# A nanobody against a helix and loop of HapK

The site on the REDY-like protein HapK, from Sphingomonadaceae, posed a problem of mixed chemistry. A helical stretch offered small alanines, a proline and a phenylalanine ring, while the adjoining loop combined hydrophobic side chains with a charged aspartate. A binder had to cover the nonpolar surface without burying polar groups that had no partner.

Target sequence: MRYILHVTSRAVAGREAEYDRWYDEVHSVEMCRLPGILSCTRYRELDMTGTETGLFVADYEVETNDPAALLNSVFAAAPTMRLTDSIDMESPRFTFLKPTGPERI

Starting nanobody: EVQLVESGGGLVQAGGSLRLSCAASGFTFSDNVMYWYRQAPGKQRVVVASIDPGSKTMYSNSVKGRFTISRDNAKNTVYLQMNSLKPEDTAVYYCARNAVTSDGVIFHWGQGTQVTVSS

Modelled complex:
Amino acid sequence: MRYILHVTSRAVAGREAEYDRWYDEVHSVEMCRLPGILSCTRYRELDMTGTETGLFVADYEVETNDPAALLNSVFAAAPTMRLTDSIDMESPRFTFLKPTGPERI
Amino acid sequence: EVQLVESGGGLVQAGGSLRLSCAASGFTFSDNVMYWYRQAPGKQRVVVASIDPGSKTMYSNSVKGRFTISRDNAKNTVYLQMNSLKPEDTAVYYCARNAVTSDGVIFHWGQGTQVTVSS
């Protein structure tokens, strides 16, 4: 079954460009090599005035019969990934989204 | 209440060995991925090793071939055998686990044990 794994995070203050570059060039690539991770689309959150809030968003398209087991397998792979010290380690949040139908145009 | 208690740290000369232990309680240990993190002075905590419920292990490139993570499910204990220690391995070492719950992902780690490798 297909889900979106919706991940939000923040960089260490003042290191946003370093974090964004690492996520784009290293982390999303490594994540998409993991079994069950099909793609990654990245976003920057804006407030209602169009100003960036500093929240980074990654939506992973995933294929799994067990979302919790998929996420555990991602965490178990963490030692093999290229790490960044530009991440705010307390910031990551994870949500699974279940599609309810086709895209409406 | 989750408790993770690390022990076995100390001062060792470069090239030496140490074995860390982590006693765990407050969760179903055998169902959990267990980790060792470390935090060098002035740096963030980073994960160096993991072991899953099936005893599959993974290591960072910086410790692969030198460190061995293992678990004893009967004792609710995870270990880190550290060989060929380098001054760069100087850090506080933390045992950790995560929990995937209906409310989100929760990370737990202990108070840590200091490892100091002298040149």

Both chains were numbered sequentially, without an antibody numbering scheme. All structures and outcomes here came from a structural model, so they are plausible predictions that no experiment has checked. Each mutant carried one replacement in the binder and was compared with the baseline, the best design up to that point.

## The CDRs along the target helix

According to the prediction, the V100Y mutant bound worse than the baseline. In CDR3, valine had rested against target A68 and L71. Tyrosine gave up both for a hydrogen bond to target N72, which probably did not repay the lost hydrophobic packing.

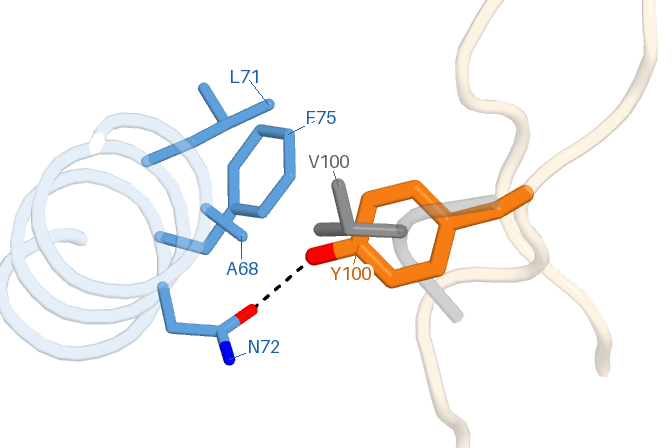
V100Y, with the old side chain in gray, the new one in orange, and target A68, L71, N72 and F75 in blue. Each close-up shows one of several predicted models, with close polar atoms joined by dashes; the discussion ignores those that don't recur across predictions.

Given M58W in CDR2, the binder was expected to bind far worse. Methionine had lain across target A77, P79 and T80, whereas the mutant could not be placed reliably. A rigid double ring may have been unable to follow a surface that a flexible chain could.

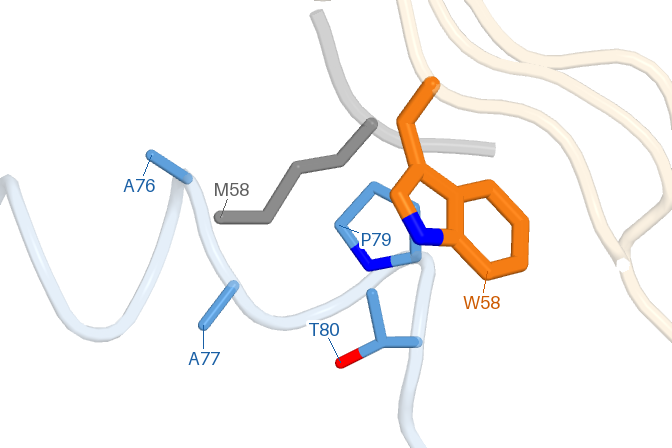
M58W beside target A76, A77, P79 and T80.

Adding S50W, also in CDR2, was predicted to weaken binding greatly. Serine had fitted against target A76 and P79 and hydrogen-bonded to the A76 backbone. No dependable complex emerged with tryptophan, which lacked the hydroxyl and probably needed too much room.

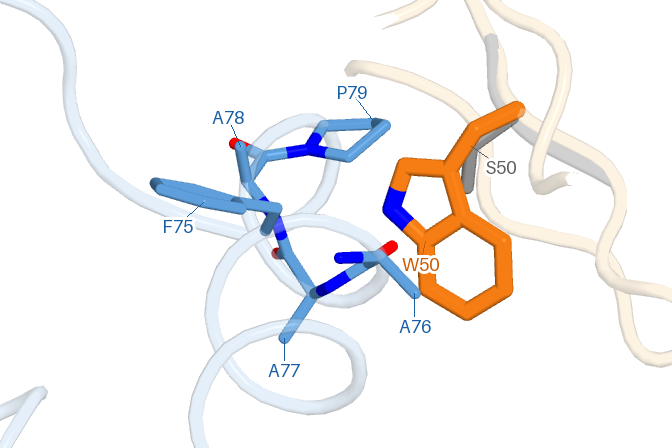
S50W laid onto the earlier design's pose, with target F75 through P79.

The computed ranking placed V33S far below the baseline. This CDR1 valine had touched target A76, and with serine the binding arrangement became uncertain. A small polar group was presumably a poor partner for the alanine's methyl group.

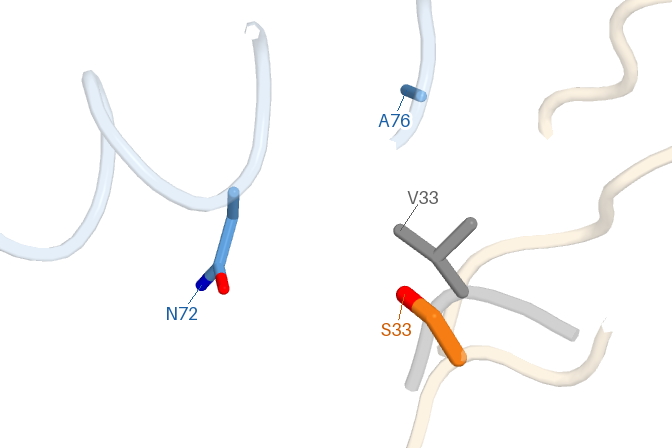
V33S near target N72 and A76.

The V105M mutant was predicted to bind about as well as the baseline. In CDR3, methionine kept valine's contacts with target F75 and F94, adding packing and a backbone-to-backbone hydrogen bond with target P92. Losses elsewhere, including those between binder Q44 and target I87 and M89, may have cancelled the gain. Valine stayed.

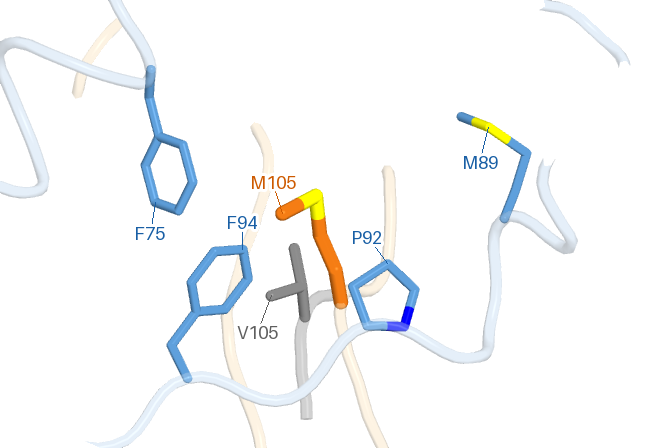
V105M with target F75, M89, P92 and F94, the old binder laid onto the new pose.

With N98V in CDR3, the binder was expected to bind better. Both side chains met target F75, but valine offered the ring hydrocarbon in place of an amide that is costly to strip of water, a likely reason for the gain. Binder Y35 also picked up packing and a hydrogen bond with target A76. N98V entered the baseline.

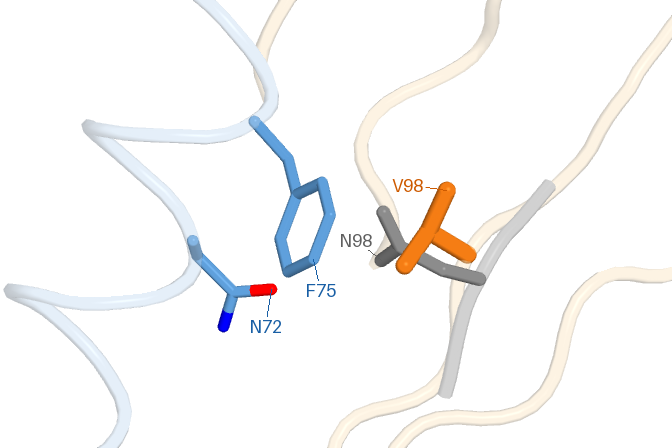
N98V beside target N72 and F75.

## The CDR2 rim

Adding T57P made no appreciable difference to modelled binding. Neither threonine nor proline held a lasting contact with the target, and the backbone apparently tolerated proline's constraint. The replacement was not kept.

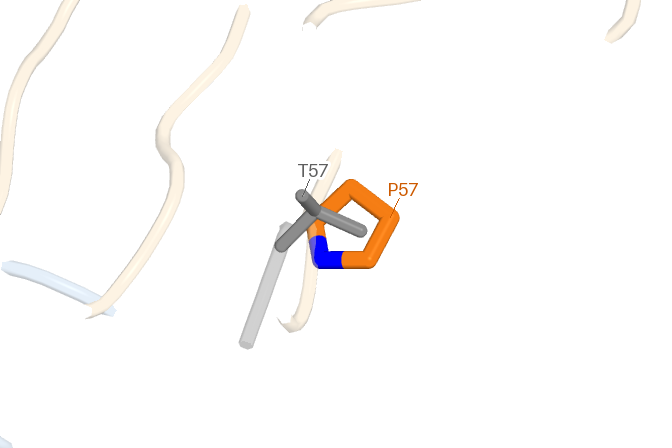
T57P, with no target residue near enough to draw.

P53L ranked above the baseline in the prediction. Proline had made no consistent contact, and leucine only grazed target N72. Elsewhere, binder V100 gained target F75, while binder Y35 lost target A76 and binder Q44 lost target M89. These mixed changes did not clearly explain the improvement. The baseline now carried P53L+N98V.

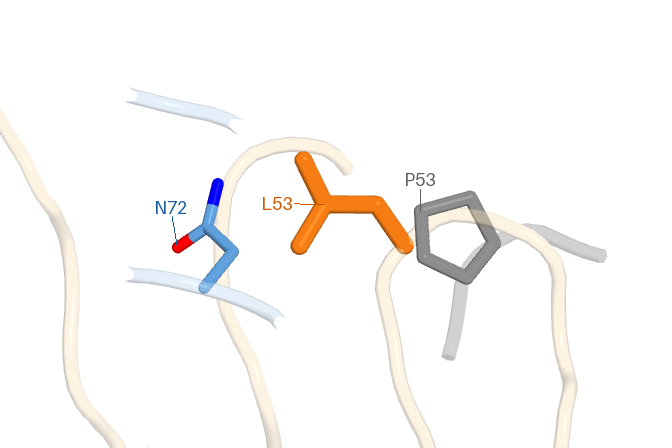
P53L near target N72.

According to the model, the Y59M mutant bound worse. Tyrosine had brushed target P79 and T80, and methionine brushed only P79. So small a contact change explained little, although the ring may have helped to support the binder's own structure.

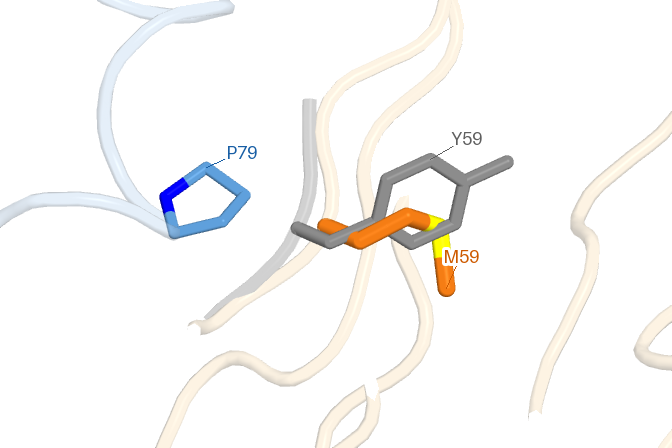
Y59M near target P79.

## CDR1 and CDR2 around target F75 and A76

Given Y35M in CDR1, the binder was expected to bind much as before. Methionine preserved the packing against target F75 but lost tyrosine's hydrogen bond to that residue's backbone, suggesting that the bond was dispensable. The baseline kept tyrosine.

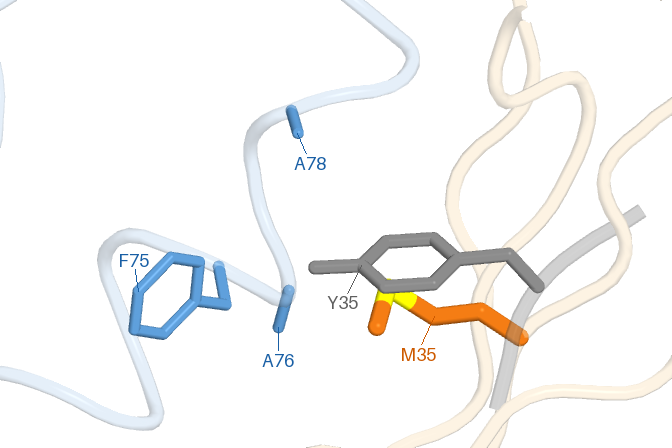
Y35M beside target F75, A76 and A78.

Introducing S50Y was predicted to make binding much weaker. As with tryptophan, no trustworthy placement was found. Tyrosine did have a hydroxyl, but at the far end of a ring it probably could not reproduce serine's close approach to the backbone of target A76.

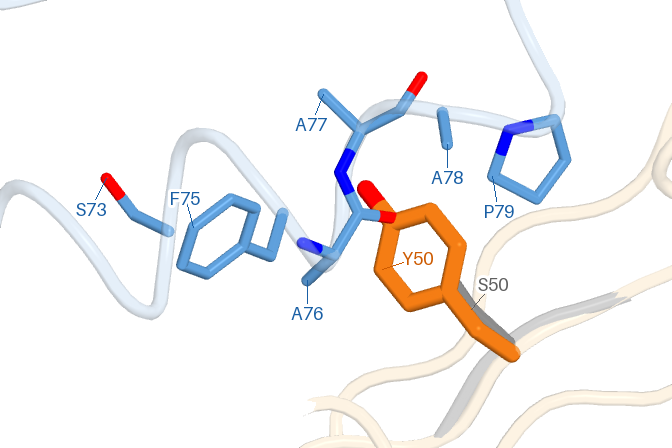
S50Y laid onto the earlier design's pose, with target S73 and F75 through P79.

The calculation put D52L, in CDR2, far below the baseline. Aspartate had only skimmed target A76, whereas leucine packed against it. However, binder V33 lost that same alanine, and binder Q44 and V100 lost their packing with target D85 and A68, respectively. Leucine seemed to gain its contact by disturbing the wider fit.

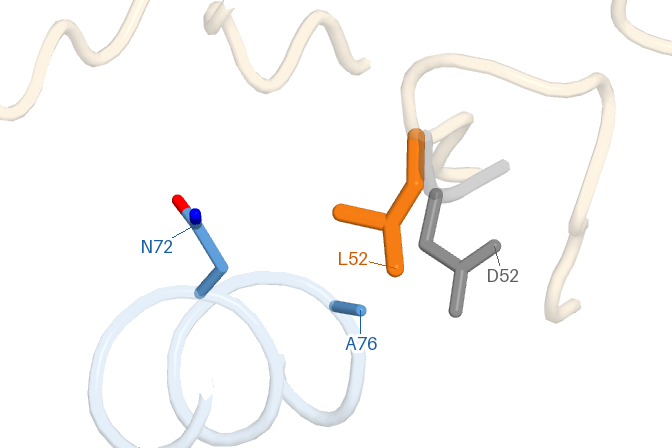
D52L near target N72 and A76.

The M58F mutant was predicted to bind far worse. In this baseline, methionine rested on target A77 alone, while phenylalanine reached A76, A77, P79 and T80. Yet the binder shifted, again losing packing with target D85 and A68 at opposite ends of the site. Together with M58W, this suggested that aromatic bulk here kept the binder from seating well.

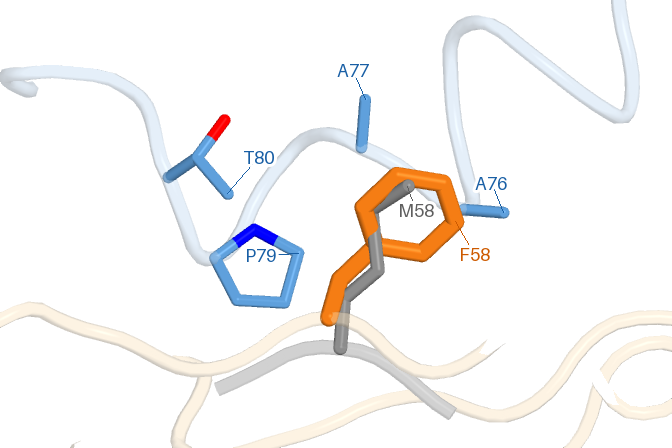
M58F beside target A76, A77, P79 and T80.

With L53F, the binder was expected to bind less well. Leucine's light touch on target N72 disappeared, the ring found no stable partner, and binder V100 lost target F75. Hydrophobicity alone therefore seemed not to account for leucine's advantage.

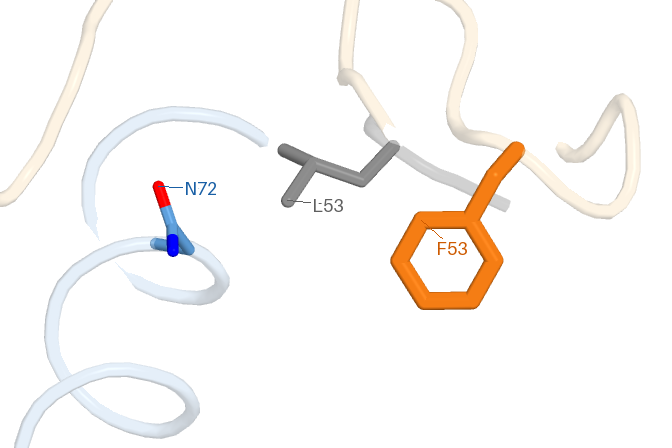
L53F near target N72.

Adding Y35V was predicted to tighten binding. Tyrosine's packing and hydrogen bond with target F75 both vanished, and valine made no persistent contact of its own. The gains lay in the binder's framework: Q39 hydrogen-bonded to target D85, while R45 formed a salt bridge with that aspartate and a hydrogen bond to the backbone of target T84. A side chain shorter than tyrosine or methionine may have let the framework settle against the target loop. Y35V joined the baseline.

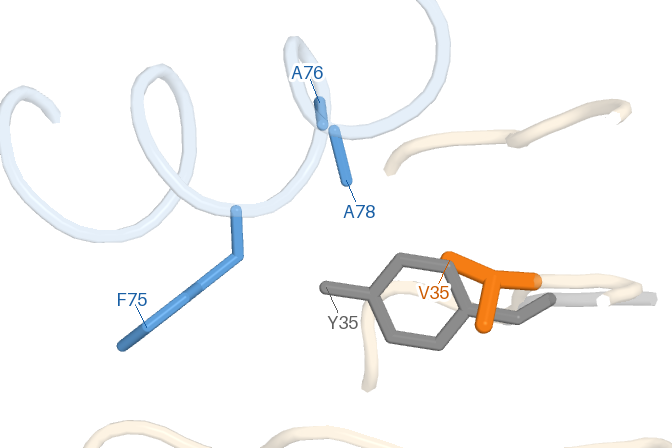
Y35V with target F75, A76 and A78.

In the computed ranking, M58V stood level with the baseline. Methionine's contact with target A77 gave way to valine's with target P79, apparently an even trade of nonpolar surface without the bulk of a ring. Methionine was retained.

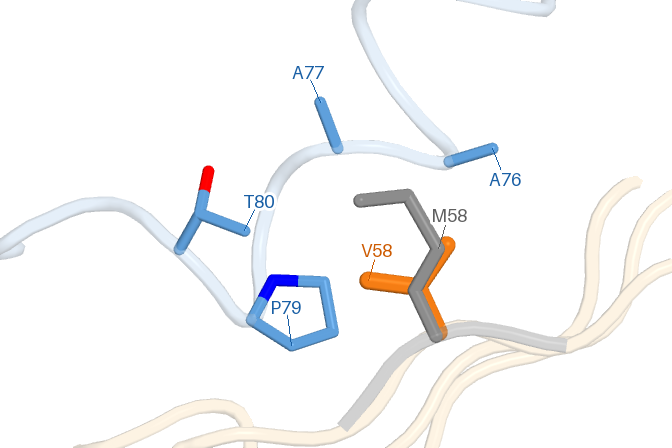
M58V beside target A76, A77, P79 and T80.

According to the prediction, the S50A mutant bound worse. Alanine still sat against target A76 and P79, but the hydrogen bond to the A76 backbone was gone. With the packing preserved, this comparison pointed to a role for serine's hydroxyl as well as its small size.

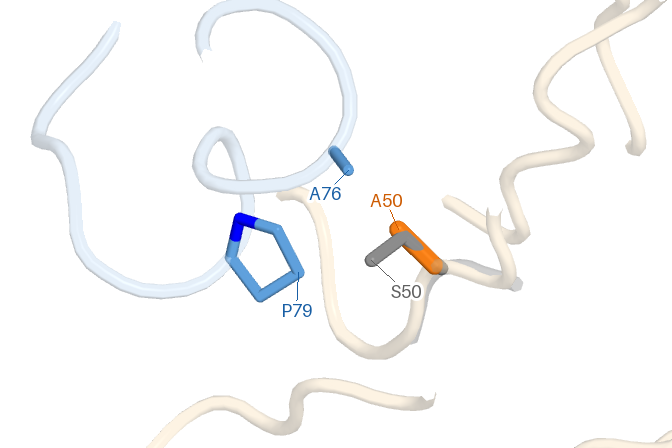
S50A beside target A76 and P79.

Given V33Y, the binder was expected to bind far more weakly. Valine had nestled against target N72 and A76, and the mutant yielded no reliable complex. Since serine had also fared badly, the position seemed to need a side chain both compact and nonpolar.

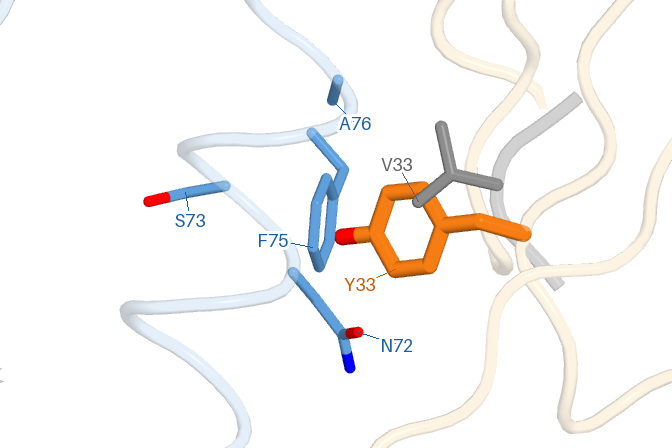
V33Y with target N72, S73, F75 and A76.

## The interface as a whole

The best design of the series carried Y35V+P53L+N98V. It ranked far above the starting nanobody in predicted binding, and its interface was modelled with confidence.

Final nanobody: EVQLVESGGGLVQAGGSLRLSCAASGFTFSDNVMVWYRQAPGKQRVVVASIDLGSKTMYSNSVKGRFTISRDNAKNTVYLQMNSLKPEDTAVYYCARVAVTSDGVIFHWGQGTQVTVSS

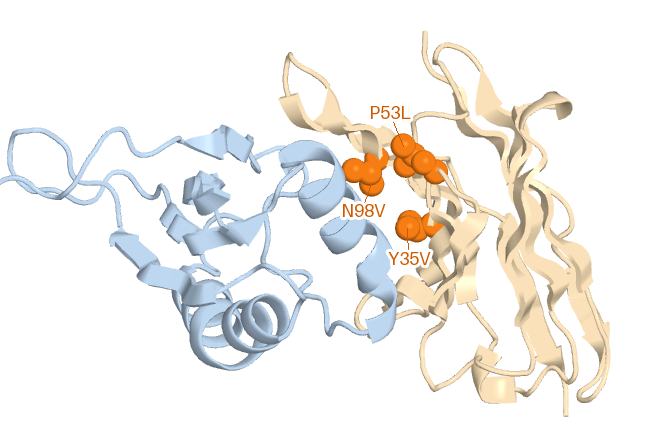
The final complex, with the target in pale blue, the binder in pale orange, and the side chains that differ from the start as orange spheres.

The predictions favored a hydrophobic CDR3 surface around target F75, formed by binder V98, V100, V105 and F107. Valine did better than asparagine at 98 and tyrosine at 100, while 105 also accepted methionine. Against target A76, they favored a compact nonpolar residue at binder position 33 and a small hydrogen-bond donor, serine, at 50. Binder position 58 accepted either aliphatic side chain tried.

At the target loop, the preferred design met D85 with polar framework residues Q39, Q44 and R45, an arrangement that came with a short valine at binder position 35. Along the binder's rim, D52, L53 and Y59 were preferred despite their faint contacts. The changes to avoid, on these predictions, were aromatic rings at binder positions 33, 50, 53, 58 and 100, serine at 33, loss of the S50 hydroxyl, and local packing gained at the expense of contacts at the ends of the site.